The starting design is an 86-residue helical minibinder directed at protein phosphatase 1 regulatory subunit 14B from Strongyloidea. All structures and binding outcomes here come from computational prediction, and none has been measured experimentally.

Target sequence: MLQEERSRVLTMKYGKQQMVLIRKRMKIENWIDVEVAKLFNGNEDNGVDIDLDTLLSLDTVPAKRKFVFDHLQRSHCPASMDKITMFLDEMIDQLKTL

Starting binder sequence: DDIEEFLDLLTGIIYELKGEFSKFSKKERIEGLKKFFRVKGPKLARRFIRLKKSGLSEEELEEIVKELMEQVKKDLKKLIKKLEKQ

Structure prediction before any mutation:
Amino acid sequence: MLQEERSRVLTMKYGKQQMVLIRKRMKIENWIDVEVAKLFNGNEDNGVDIDLDTLLSLDTVPAKRKFVFDHLQRSHCPASMDKITMFLDEMIDQLKTL
Amino acid sequence: DDIEEFLDLLTGIIYELKGEFSKFSKKERIEGLKKFFRVKGPKLARRFIRLKKSGLSEEELEEIVKELMEQVKKDLKKLIKKLEKQ
């Protein structure tokens, strides 16, 4: 009885923590899609597909920035370097909330 | 299979919205849906599969999948608005 109650409490705690992280992750993915479209003048068909799992797996901020920057440049992002830099800075800030 | 389940959920949303799609020509519907699936399909599929592998309980997974599918519905409604401007 006590073991079942303890197990139920631990399961609820882990599930709630996972739900929070999953929702934050989904918000960041959506935010990235919206911001990238803005860099492409509202064009959602821009060819940029940032895999958040891969992005998060990179060990350093410079590696994360380079990964996304390279994706933007392969798709010929028309935005100024100032706008791209601002987006990358904001992206890194978003990733830190995970 | 997780991909088949995802496609079933998408089909359900498209049927839910078919009244809103019915005012467009067959060509407009096909072209719009082709673009939606090309641009957003792989991303949405990857996100759905990640959720299925997350280790959530069935109830928790149902809740989050519902949230993901609501985002899909919003994206399809944006497609509908774009078709209205054409």

Binder helix 2 faces an acidic stretch of the target. Its K35, R38 and V39 gather around target D45, while K43 pairs with target D33 and hydrogen-bonds to the V48 backbone. Binder R46 forms salt bridges with target D49 and D51, R47 with E29 and D33, and R50 with E29 and D53. The binder's loop residue L56, together with E60, I64 and L68 on helix 3, covers a largely nonpolar patch around target M19, I22 and M26. Beside it, binder E63 and E67 pair with target R23.

## Trial 1

V39I with E67K is predicted to be very harmful. Binder V39 rests against target D45 and E67 pairs with target R23, but the variant cannot be placed reliably. Isoleucine adds little bulk, whereas lysine brings a positive charge toward R23, making repulsion a plausible cause.

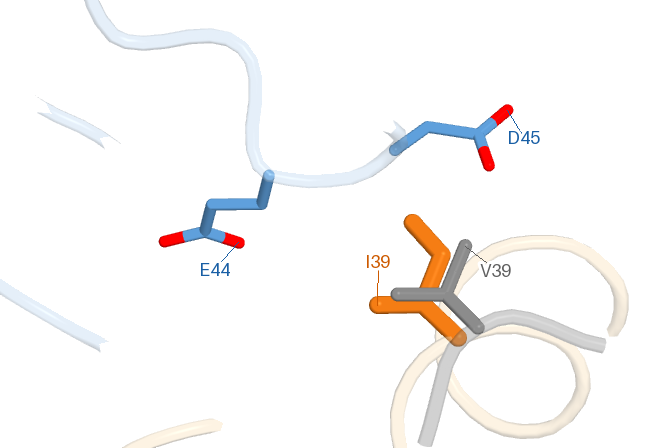
V39I near target E44 and D45, with the old side chain gray, the new one orange and target residues blue. Only one of the repeated predictions is pictured each time, with dashes for its possible hydrogen bonds; the discussion ignores those that don't recur across predictions.

## Trial 2

K43I and R47H give a far poorer predicted binder, with no dependable position on the target. Both original helix 2 residues form salt bridges with target D33. Isoleucine is uncharged and histidine is short and mostly neutral, so that carboxylate probably loses its partners.

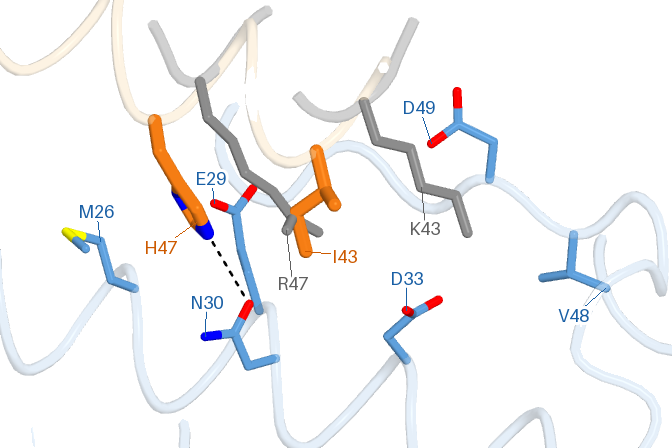
K43I and R47H near target E29, D33, V48 and D49.

## Trial 3

The pair K40R and L56M is predicted to be harmful. On helix 2, R40 turns a glancing contact with target E44 into a salt bridge. In the loop, M56 keeps leucine's contact with target I22 but loses M19. The lost nonpolar contact may outweigh the new charge pair.

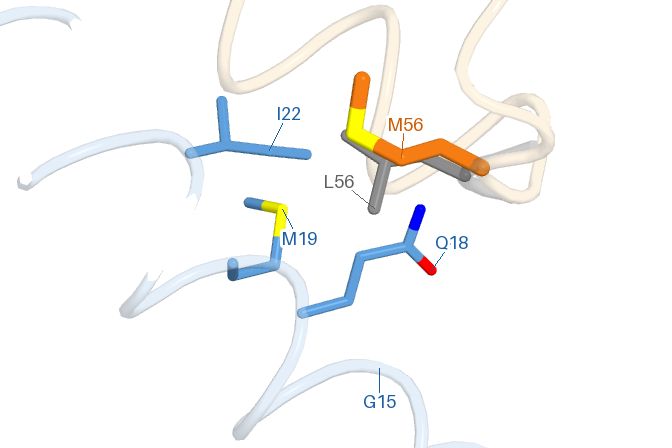
L56M near target M19 and I22.

## Trial 4

Combining R38W with I64F is predicted to do severe harm, and the binding mode becomes uncertain. Tryptophan cannot reproduce the salt bridge from binder R38 to target D45. Phenylalanine may also be too large for the space I64 occupies against target M19, I22 and R23.

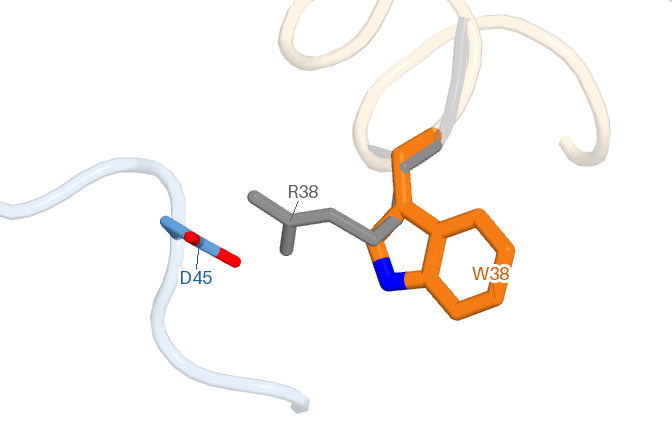
R38W near target D45, with the variant overlaid on the incumbent's pose.

## Trial 5

With R46K, S54N and L56A, the design is a much poorer predicted binder. No reliable complex emerges. Lysine keeps the charge but may not span target D49 and D51 as arginine does. In the binder loop, S54 only grazes target Q18 and I22, while alanine removes most of the side chain covering M19 and I22.

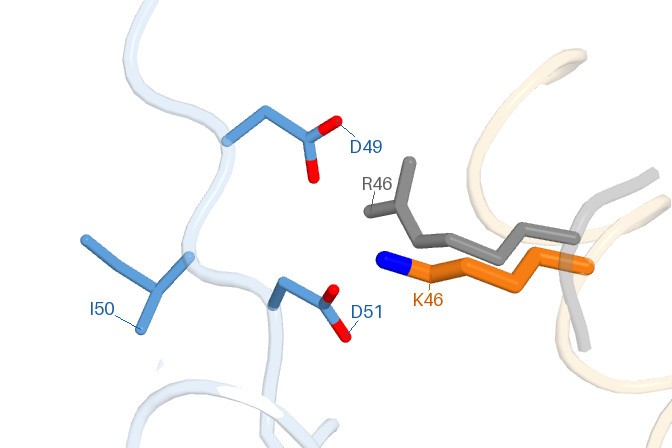
R46K near target D49 and D51.

## Trial 6

K35R, I64R and L68I together are predicted to be highly harmful, leaving the binder's placement unresolved. The replacements at binder positions 35 and 68, which touch target D45 and M26 respectively, are conservative. I64R is the likelier problem, as it brings charge to a nonpolar patch beside the target's positive R23.

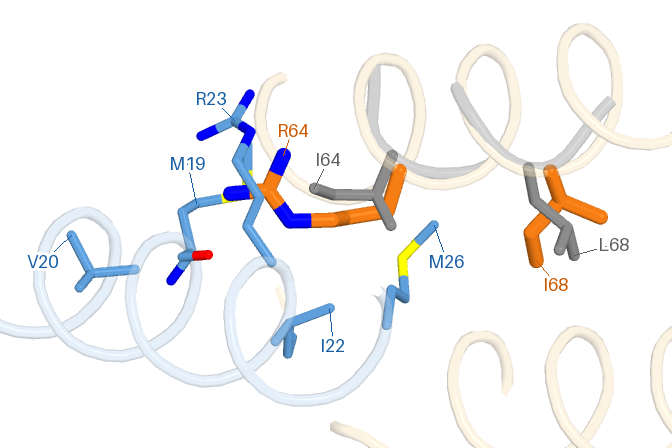
I64R and L68I near target M19, I22, R23 and M26, overlaid on the incumbent's pose.

## Trial 7

A far poorer predicted binder results from R46M, L51A and I64R. Its position is again uncertain. Methionine cannot keep the salt bridges to target D49 and D51, and R64 may be repelled by target R23. Binder L51 only brushes target I22, so alanine removes little direct contact.

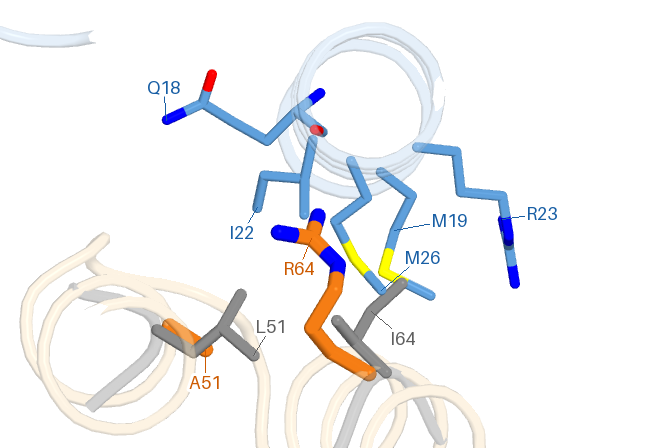
I64R and L51A near target M19, I22 and R23, overlaid on the incumbent's pose.

## Trial 8

R38H with V39K is predicted to be strongly harmful. Binder K39 gains hydrogen bonds to target N46 and the backbone of E44 and V48, but H38 gives up the D45 salt bridge. Binder K43 also loses its bond to V48, and I64 loses target I22. The new lysine appears to displace existing interactions.

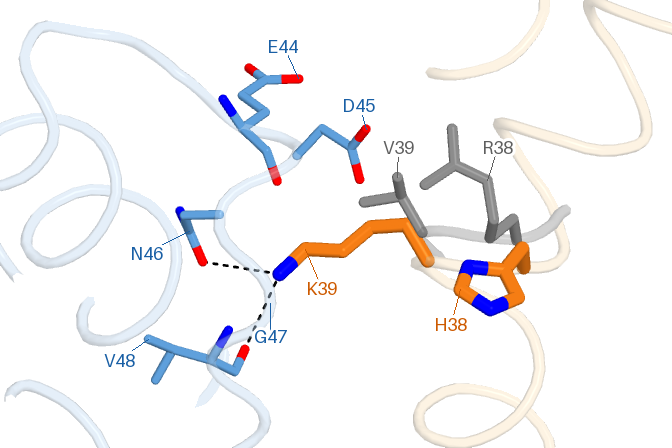
V39K and R38H near target E44, D45, N46 and V48.

## Trial 9

K35I, K43F and Q71A make a much poorer predicted binder that lacks a well-defined placement. Binder K35 touches target D45, and Q71 lies at the margin of N30. The most evident loss is at position 43, where phenylalanine can neither pair with target D33 nor hydrogen-bond to V48.

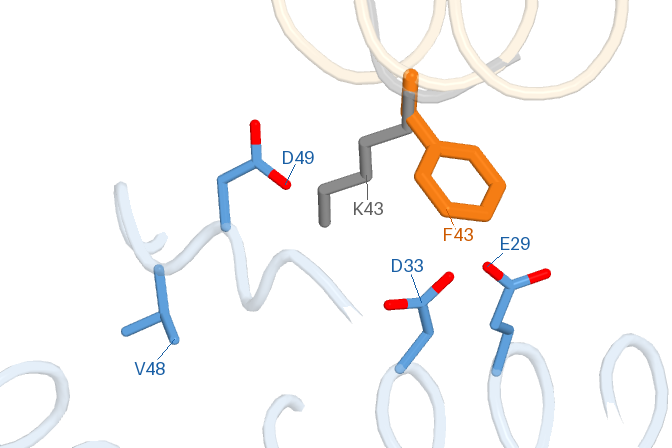
K43F near target D33, V48 and D49, overlaid on the incumbent's pose.

## Trial 10

The set K40H, K43Y and R47H is predicted to be very harmful, and no trustworthy arrangement is found. Binder K40 only skims target E44. Tyrosine and histidine can form hydrogen bonds, but probably cannot replace the positive charges that K43 and R47 present to target D33 and E29.

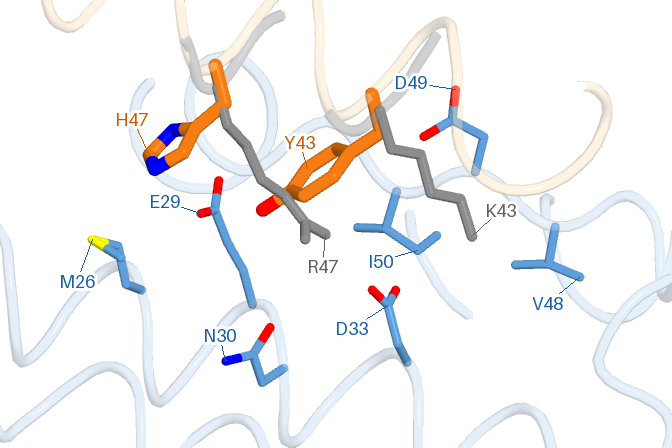
K43Y and R47H near target E29, D33 and V48, overlaid on the incumbent's pose.

## Trial 11

L51I with E60Q is predicted to be helpful, and this variant becomes the incumbent. Binder I51 lightly touches target M26 as well as I22, while Q60 keeps glutamate's contacts with G15 and M19. Binder L56 gains target G15, and I64 loses I22. A neutral amide may suit this nonpolar edge better, though the small contact shifts do not settle the cause.

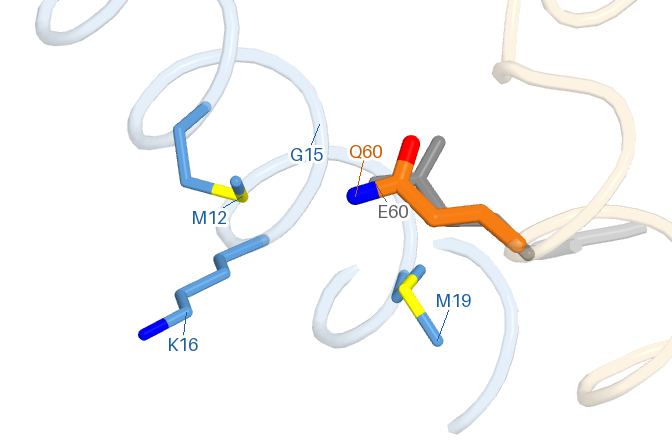
E60Q near target G15 and M19.

## Trial 12

Adding K43Q, R46L and I51N yields a far poorer predicted binder. The model cannot position it with confidence. Helix 2 loses the charges that pair with target D33, D49 and D51, and asparagine puts a polar group beside target I22 and M26. Any of these could contribute.

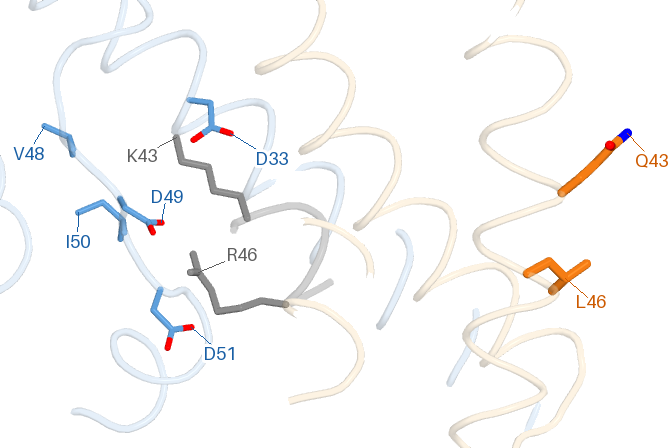
K43Q and R46L near target D33, D49 and D51, overlaid on the incumbent's pose.

## Trial 13

V39A, R46A and E67D are predicted to be severely harmful in combination. Binder A39 still touches target D45 and adds E44, and D67 retains the salt bridge to R23. A46, however, no longer reaches target D49 or D51, while binder R50 loses D53 and K35 loses D45. Weakened charge pairing along helix 2 is the likely explanation.

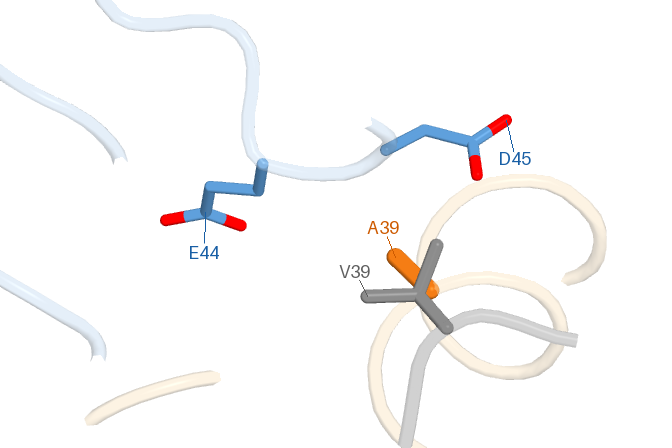
V39A near target E44 and D45.

## Trial 14

The variant carrying K43E and R50L is a much poorer predicted binder, with an unresolved binding mode. Glutamate directs a negative charge toward target D33 and D49. Leucine removes the like-charge approach of binder R50 to target R25, but also its salt bridges to E29 and D53.

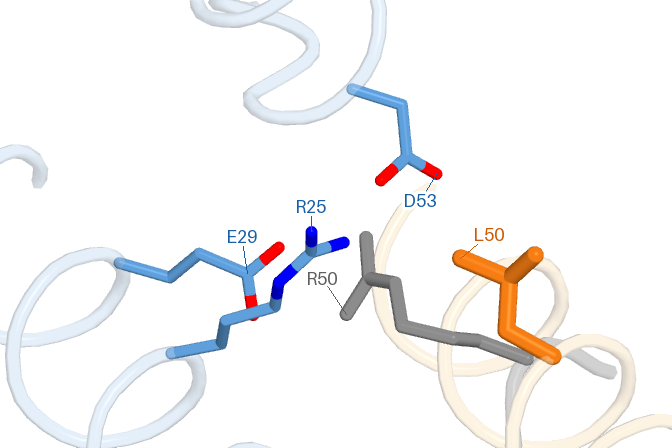
R50L near target R25, E29 and D53, overlaid on the incumbent's pose.

## Trial 15

R46E with R47H is predicted to do great harm. Binder E46 now sits close to the like charges of target E29 and D51. H47 hydrogen-bonds to E29 and touches R25 and M26, but lacks arginine's salt bridges and its hydrogen bond to N30. Binder K43 loses target V48 and D49, and R50 its bridge to E29, suggesting that the disruption spreads.

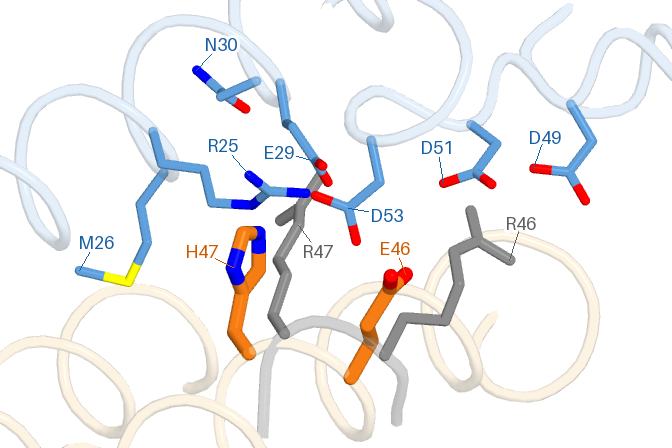
R46E and R47H near target M26, E29, D49 and D51.

## Trial 16

K43E and Q60K produce a far poorer predicted binder that cannot be docked reliably. The reversal at binder position 43 again faces target D33 and probably repels it. Lysine also puts a charge where Q60 meets target G15 and M19, although its separate effect is unknown.

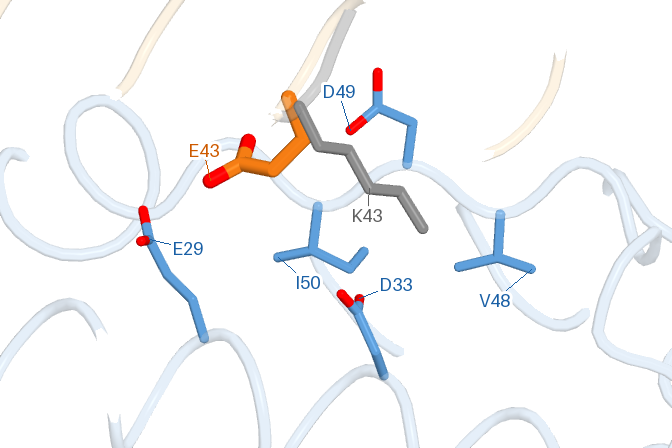
K43E near target D33, V48 and D49, overlaid on the incumbent's pose.

## Trial 17

The replacements R46S and I51Q are predicted to be highly harmful, and the complex is poorly defined. Serine is short and uncharged, an unlikely substitute for the salt bridges to target D49 and D51. Glutamine may also be too polar for the fringe of target I22 and M26.

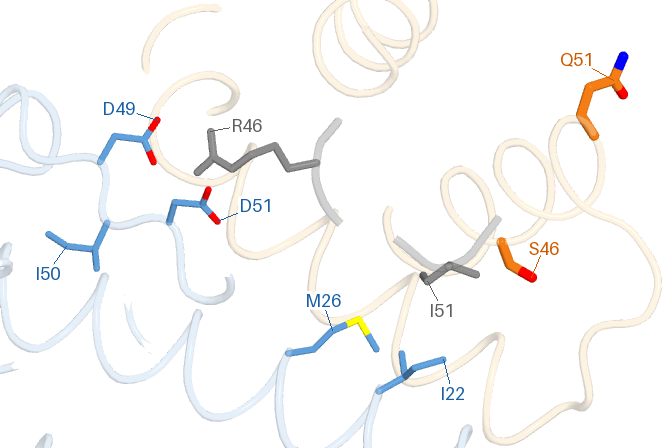
R46S and I51Q near target I22, M26, D49 and D51, overlaid on the incumbent's pose.

## Trial 18

A45L, L61K and I64L give a better predicted binder, which becomes the incumbent. Binder positions 45 and 61 make no lasting target contact before or after. L64 keeps target M19 and R23 and regains I22, while binder R46 settles against target D51 and Q60 loses G15. Leucine may fit the patch better, though the other replacements could act through the binder's fold.

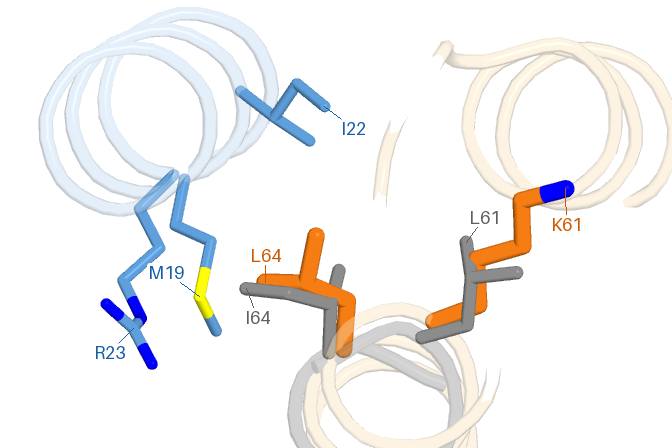
I64L and L61K, with target M19, I22 and R23.

## Trial 19

R47L with E63R is predicted to be very harmful. Binder L47 touches target M26 but abandons E29, N30 and D33. R63 keeps its contact with target M19 but turns the R23 salt bridge into a like-charge encounter. A new bridge from binder K40 to target D33 evidently does not compensate, and binder K43 and R50 also lose contacts.

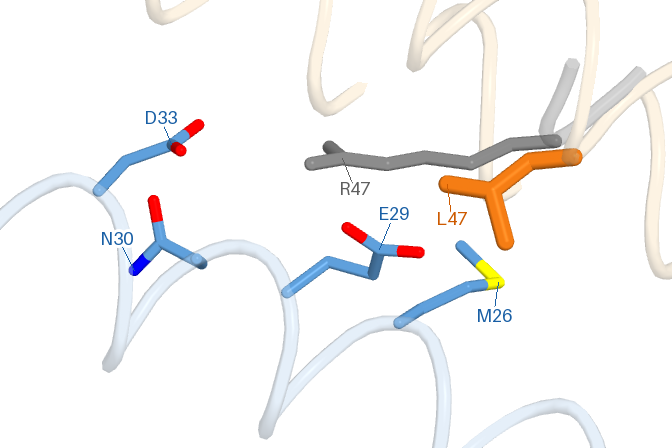
R47L near target M26, E29, N30 and D33.

## The final design and the target's preferences

The best design is that of trial 18, carrying A45L, L51I, E60Q, L61K and I64L. It is a far better predicted binder than the start, and its modelled interface is confident.

Final binder sequence: DDIEEFLDLLTGIIYELKGEFSKFSKKERIEGLKKFFRVKGPKLLRRFIRIKKSGLSEEQKEELVKELMEQVKKDLKKLIKKLEKQ

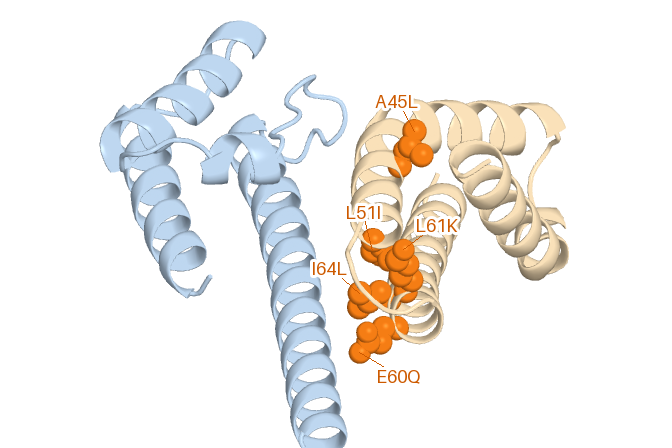
The final complex, with the target pale blue, the binder pale orange and the side chains that differ from the start as orange spheres.

Every trial combines replacements, so preferences at single positions are inferences. The predictions favor long, positive side chains along binder helix 2: R38 for target D45, K43 for D33 and the V48 backbone, R46 for D49 and D51, R47 for E29 and D33, and R50 for E29 and D53. Every variant altering one of these is a far poorer predicted binder, including the one with lysine at 46.

Against target M19, I22 and M26, the predictions favor medium-sized aliphatic residues at binder positions 51, 56, 64 and 68, with neutral glutamine at 60. Target R23 appears best matched by acidic residues at binder positions 63 and 67.

The changes to avoid are neutralizing or reversing the helix 2 charges, placing positive residues opposite target R23, and putting aromatic or charged side chains at binder position 64. A new salt bridge or hydrogen bond at the margin is not predicted to make up for losing these central contacts.